A helical protein surface that mixes greasy side chains with charged ones sets a binder two tasks at once. It has to cover nonpolar atoms closely enough to displace water, and it has to accommodate charges that are costly to pull out of water. The target here, a HicB family antitoxin from a Moraxella toxin-antitoxin system, presents such a surface.

The target sequence is: MGTVTLQVSNEKHERLNLIANERGLSVAHLIDETMSNMLAEYEARKRFENRAKQGDIKRAMELLDRAL

The starting design, a minibinder of 89 residues, is: GEPPEATPPELAALARRLARWREALGYIVRAYEAGEPPPARDWEKALHAVELVEVQATAAIRGRIPTLTPEQRRVVEGVDAWVEEVERR

Modelled complex:
């Protein structure tokens, strides 16, 4: 378990509270969910890039072209 | 013995799925190349599609039904749903 501490403007904090309240979350849970989504996107993109470097995307598209 | 050849309706259904998958994968590739990456779920679904293209396309080329495990079938269903969502964008 790690701790991350942030300083945000009052205006931004109020906006985060409004969003969190609408979703039934704490601000901490809202930020954690957002960070989780950012990490997932980065990791998925890196996996796609690695498969592309191996030619896997190109091969899949070539197979689809032949099957059609 | 070997699995039987696919019927014409089965081949048509498989071809329709693969054509739709091809268009959705093309969208992802173009978005990536344009520097406008799609959301994380699109990357994940695109990779699932890539993983299942070979077995389905190979079967289609040979006129046969692809042999999928129950897990692979669930993945195909998830990709089909994602492709339908992409088409509505």

All structures and binding effects described here are computed, and none has been checked by experiment. Each candidate is made from the best design so far, called the template, and compared with it.

The first candidate combines L47G and E54R, both on the binder's second helix. In the template, Leu47 rests against the target's Arg47, Phe48 and Arg51, while Glu54 lies on the target's Leu63. The pair is predicted to be severely damaging, and no reliable bound arrangement emerges. Glycine removes a packing side chain and tends to loosen helices, and arginine reverses a charge, but this candidate alone cannot divide the blame.

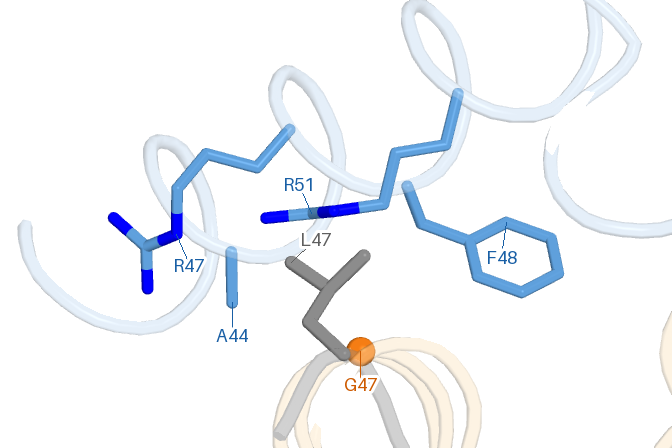
L47G is shown with target Ala44, Arg47, Phe48 and Arg51, with the old side chain in gray, the new residue in orange and the target residues in blue. These views use one predicted model apiece and draw its polar contacts as dashes; some don't hold up in repeat predictions, and the text doesn't count them.

On the binder's first helix, L25E replaces a leucine that touches the target's Met61. Computed binding goes down sharply, and the binder can no longer be placed with confidence. A likely reason is that glutamate would have to shed water to lie against methionine, which offers nothing to balance its charge.

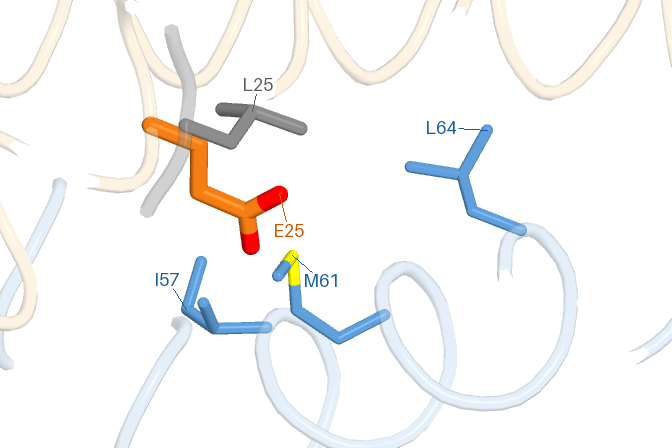
L25E is overlaid on the template's pose, near target Ile57, Met61 and Leu64.

A19M lengthens a small side chain on the first helix that meets Leu68, the last residue of the target. The mutation is predicted to be tolerated, with no clear gain, so the template stays. Met19 still touches Leu68. Elsewhere, binder Arg22 picks up target Met61, and binder Tyr32 loses its hydrogen bond to target Glu49. The extra nonpolar bulk seems to find little more to cover at this edge.

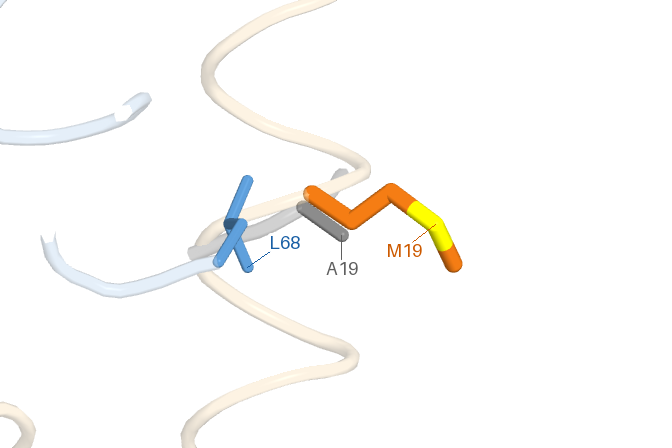
A19M appears beside the target's Leu68.

R22K exchanges one positive side chain for another on the same helix. Arg22 lies along the target's Leu64 and Leu68 and forms a salt bridge with its Asp65. Predicted binding is essentially unchanged, and arginine is retained. Lys22 preserves the bridge and the Leu64 contact while trading Leu68 for Met61, which suggests that either positive group on a long hydrocarbon stem can do this job.

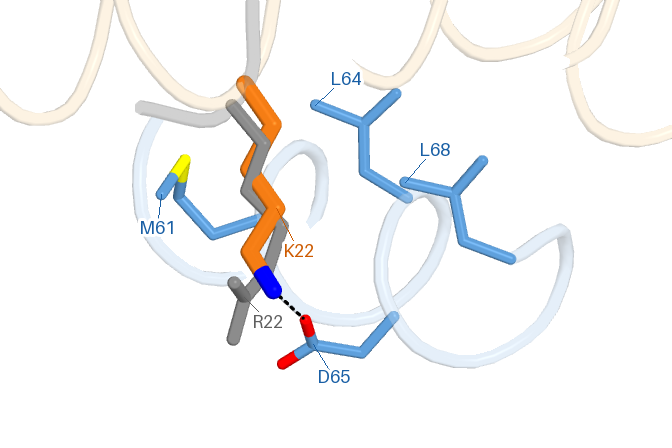
R22K is shown among target Met61, Leu64, Asp65 and Leu68.

E44D shortens an acidic side chain on the second helix, where Glu44 only grazes the target's Ala44 and Arg47. This mutation is predicted to strengthen binding, and the candidate becomes the template. Asp44 forms a salt bridge with Arg47. With one less methylene group, aspartate may hold its charge in a better place and give up less freedom when it pairs.

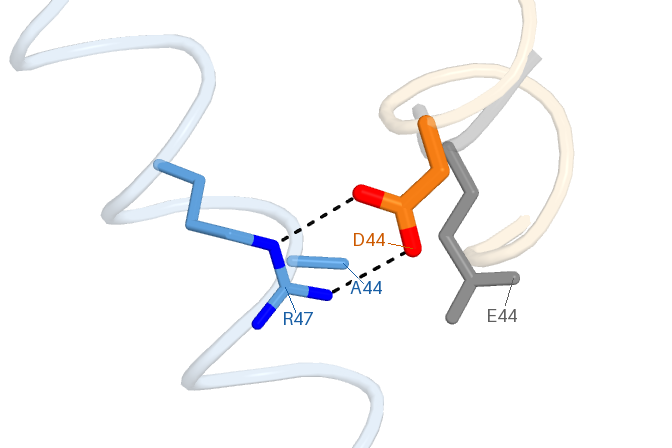
E44D is drawn with the target's Ala44 and Arg47.

The next candidate carries E54R alone, replacing the binder glutamate that leans on target Leu63. It is predicted to be very harmful, leaving no dependable model of the complex. Repulsion from the target's nearby Arg59 is a plausible cause, although the original contact is not a salt bridge. This mutation could account for the first candidate's result by itself, so the separate cost of L47G remains unknown.

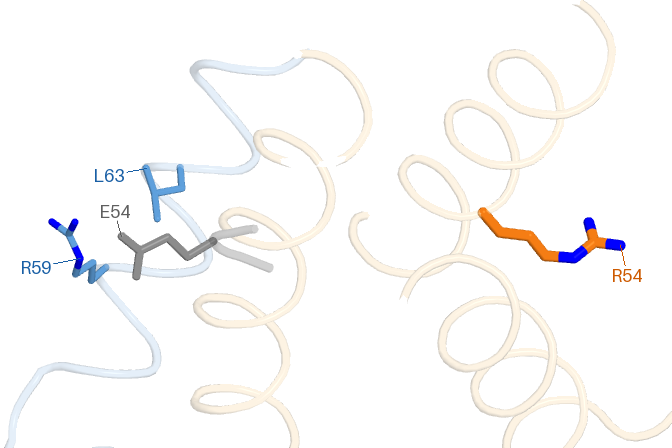
E54R is superimposed on the template's pose, with target Arg59 and Leu63.

D44E and Q56M come together. Binder Asp44 holds the bridge to target Arg47, whereas Gln56, also on the second helix, has no consistent contact with the target. Computed binding goes down, and neither mutation is kept. Glu44 does reach Arg47 in this model, and Met56 finds no steady partner, so the contacts do not explain the loss. The result agrees with the earlier preference for aspartate, though Met56 may contribute.

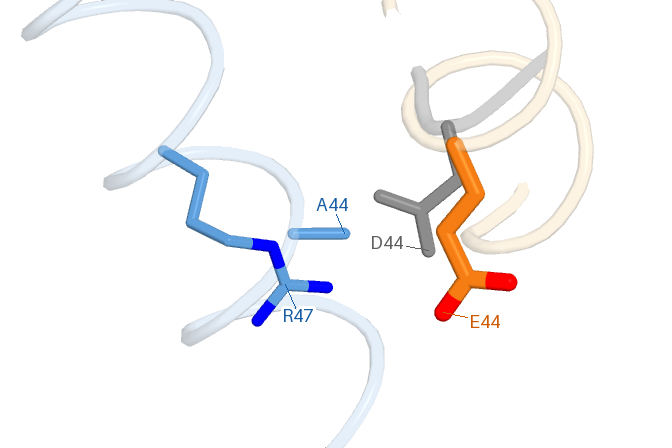
D44E is seen next to target Ala44 and Arg47.

V50M and V53F enlarge neighboring side chains on the second helix. Val50 sits against the target's Asp56, Ile57 and Ala60, and Val53 against its Ala60, Leu63 and Leu64. Together they are predicted to weaken binding greatly, and the new contacts cannot be assigned reliably. Both valines face the same small alanine, where the helices presumably approach closely, so either larger residue could wedge them apart.

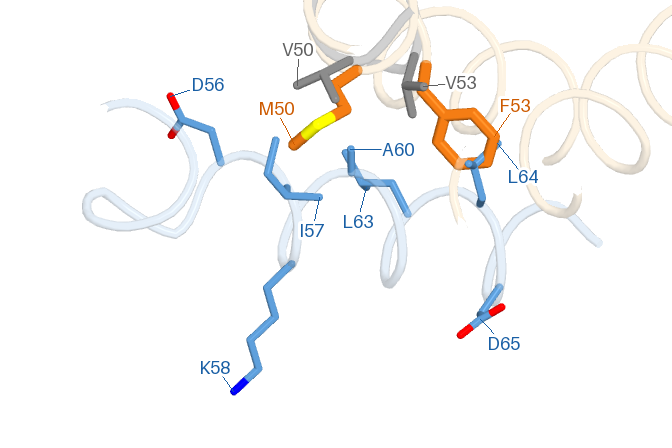
V50M and V53F are laid onto the template's pose, near target residues including Asp56, Ile57, Ala60, Leu63 and Leu64.

V53K changes just the valine that nestles among target Ala60, Leu63 and Leu64. Predicted binding falls steeply, with no convincing placement of the binder. Lysine is both longer and charged, and this nonpolar patch probably offers neither room for the chain nor a partner for its amino group.

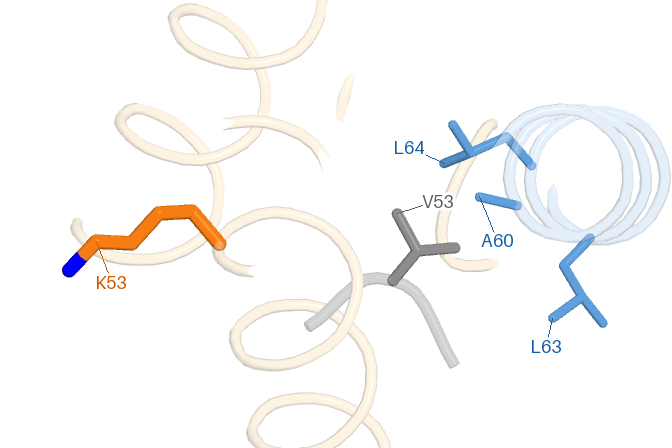
V53K is overlaid on the template's pose beside target Ala60, Leu63 and Leu64.

I28V and E51D each trim a carbon from a side chain. Ile28, on the first helix, touches the target's Phe48, and Glu51, on the second, pairs with the target's Arg51. The combination is predicted to be advantageous, and both mutations join Asp44 in the template. Val28 still meets Phe48, and Asp51 keeps the salt bridge. Since the partners are the same, a better fit or a less mobile bridge is only a guess, and neither mutation can take the credit alone.

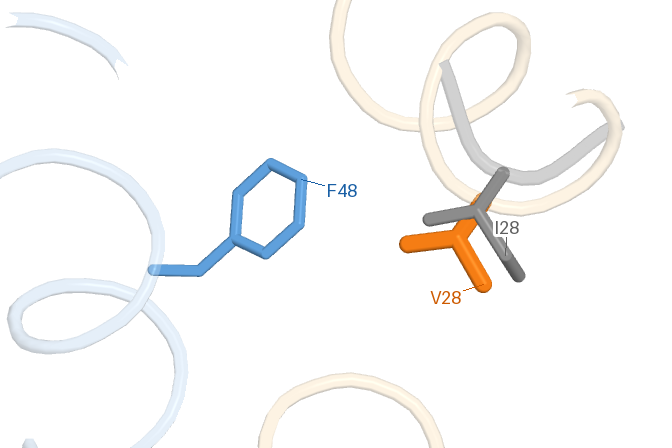
I28V is shown with the target's Phe48.

L47P puts proline into the second helix, in place of the leucine that contacts target Arg47, Phe48 and Arg51. The change is predicted to be highly damaging. Pro47 still touches Arg47 and Phe48 but loses Arg51, which binder Val50 now meets. A hydrogen bond that the current template makes from binder Trp43 to target Glu41 also disappears. Proline covers less surface than leucine and lacks the backbone hydrogen that helices rely on, so both packing and helix geometry probably suffer.

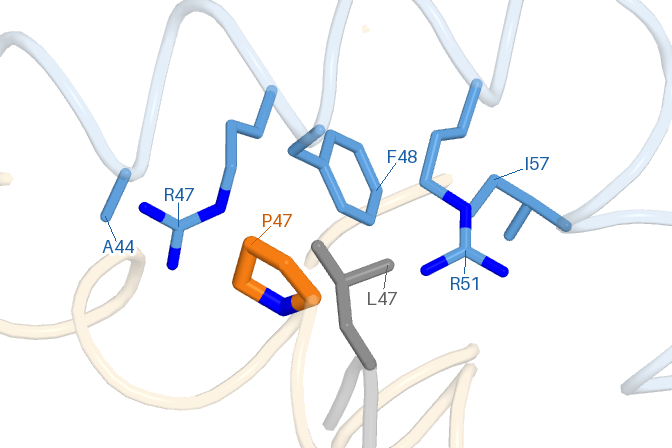
L47P appears with target Ala44, Arg47, Phe48, Arg51 and Ile57.

R22E reverses the charge of the binder arginine that bridges to target Asp65 and lies over Leu64 and Leu68. Computed binding drops a long way, and the bound arrangement becomes uncertain. Glutamate would put a negative charge opposite Asp65. Since lysine is tolerated here, the sign of the charge appears to matter more than the exact shape of the group.

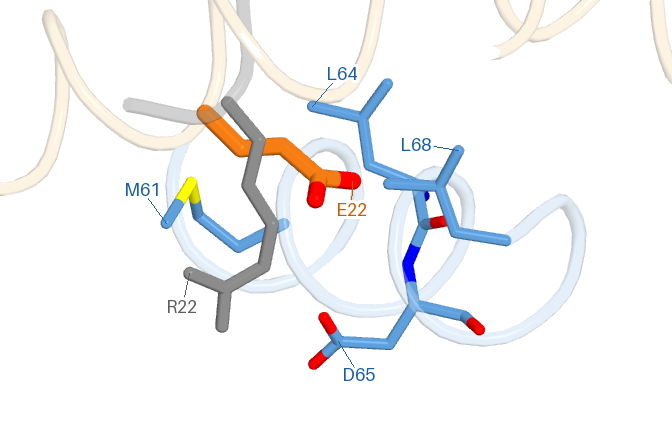
R22E is placed on the template's pose, among target Met61, Leu64, Asp65 and Leu68.

P38L alters the loop between the binder's first and second helices, where Pro38 only brushes the target's Glu41. It is predicted to be helpful and is carried into the template. Leu38 itself makes equally little contact. Nearby, however, binder Tyr32 regains its hydrogen bond to target Glu49, and binder Ala40 again touches target Ala40, while binder Trp43 loses its hydrogen bond to Glu41. The benefit may be indirect, with a less constrained loop letting the helices settle differently.

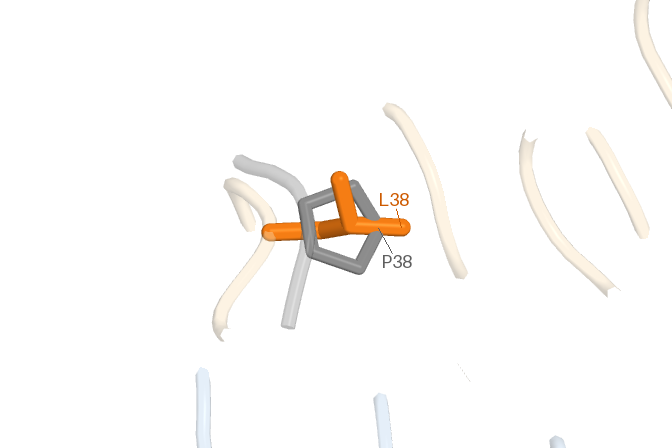
P38L is shown in close-up, with no target residue near enough to be drawn.

G26N and A60L add bulk at the margins of the interface. Gly26, on the first helix, scarcely reaches target Met61, and Ala60, on the second, scarcely reaches target Ala67. The pair is predicted to be harmless but brings no advantage, so it is left behind. Asn26 remains marginal, while Leu60 now rests on Ala67, and the contact with target Leu68 passes from binder Ala19 to Leu18. An added contact evidently need not improve the design as a whole.

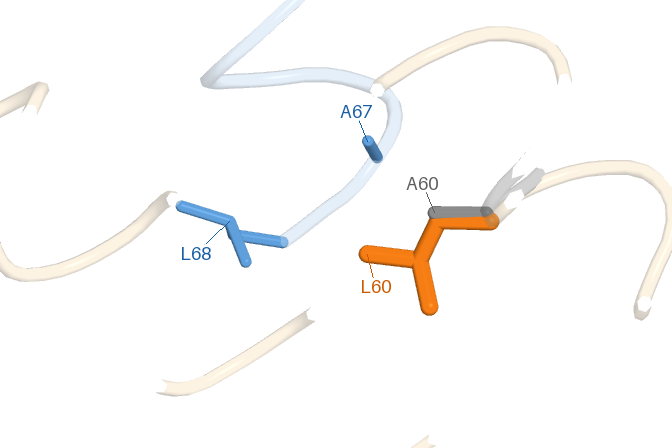
A60L is drawn beside target Ala67 and Leu68.

V28Y puts an aromatic ring in place of the binder valine that meets the target's Phe48. This is predicted to weaken binding, and valine stays. Despite its size, Tyr28 hardly touches Phe48. Valine and isoleucine both make that contact, so the space seems to suit a compact branched side chain better than a long, flat ring.

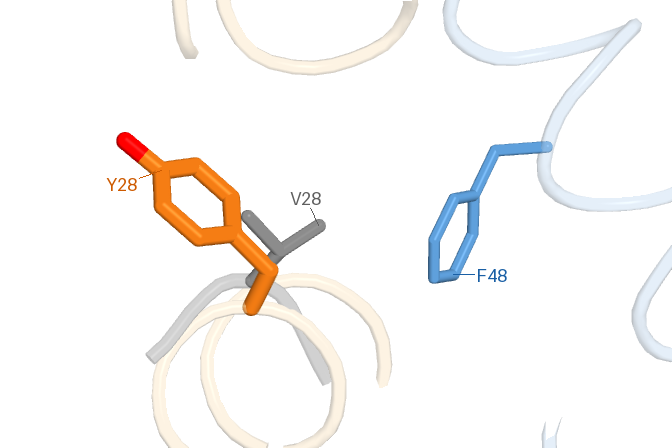
V28Y is seen with the target's Phe48.

Y32Q replaces a tyrosine on the first helix that lies against target Phe48 and Glu49 and hydrogen bonds to the latter. Computed binding holds about level, and the template is unchanged. Gln32 keeps the Phe48 contact but lets go of Glu49. That hydrogen bond therefore looks dispensable, which also cautions against using it to explain the gain from P38L.

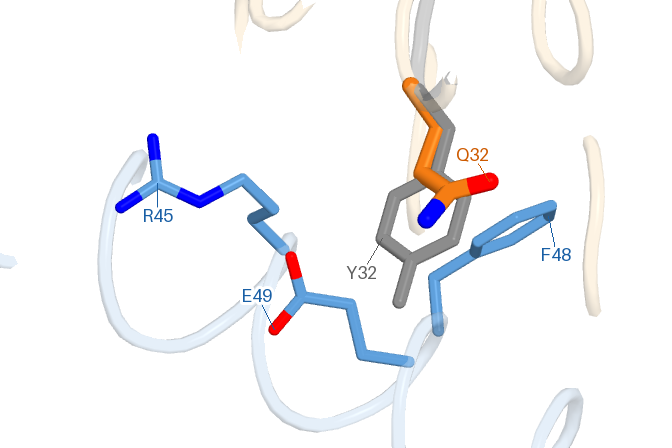
Y32Q is shown near target Arg45, Phe48 and Glu49.

The best design of the series carries I28V, P38L, E44D and E51D. Its modeled interface is well defined, and its predicted binding is far better than that of the starting design.

Its sequence is: GEPPEATPPELAALARRLARWREALGYVVRAYEAGEPLPARDWDKALHAVDLVEVQATAAIRGRIPTLTPEQRRVVEGVDAWVEEVERR

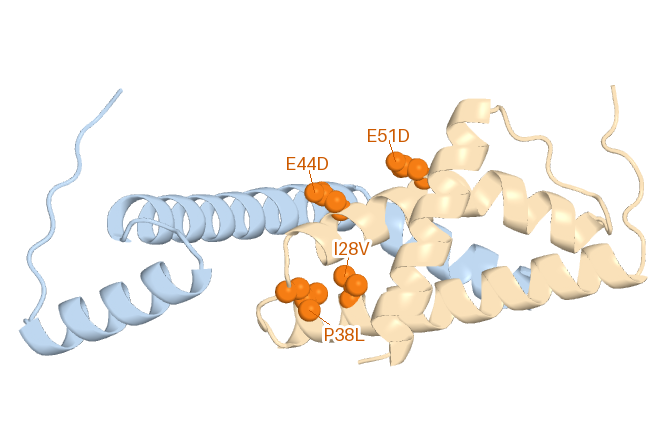
The whole final complex is shown with the target in pale blue, the binder in pale orange and the side chains that differ from the start as orange spheres.

For this target, the predictions favor a pair of helices with a closely fitted nonpolar face. Binder Val28, Trp43, Ala46 and Leu47 gather around the target's Phe48, while binder Leu18, Leu25, Val50 and Val53 cover the stretch containing target Ile57, Ala60, Met61 and Leu64. Leucine is the best supported choice at binder positions 25 and 47, and valine at 28, 50 and 53, although position 50 is only varied together with 53. The roles of Leu18, Trp43 and Ala46 rest on modeled contacts alone.

Around that face, the predictions favor complementary charges: arginine or lysine at binder position 22 for target Asp65, aspartate at 44 for target Arg47, and an acid at 51 for target Arg51, with aspartate doing well alongside Val28. Leucine is preferred to proline at loop position 38, and positions 19 and 32, like 26 and 60 taken together, allow some variation. The changes to avoid are a charge at 25 or 53, an acid at 22, arginine at 54, proline at 47, and extra bulk at 28 or across the 50 and 53 pair.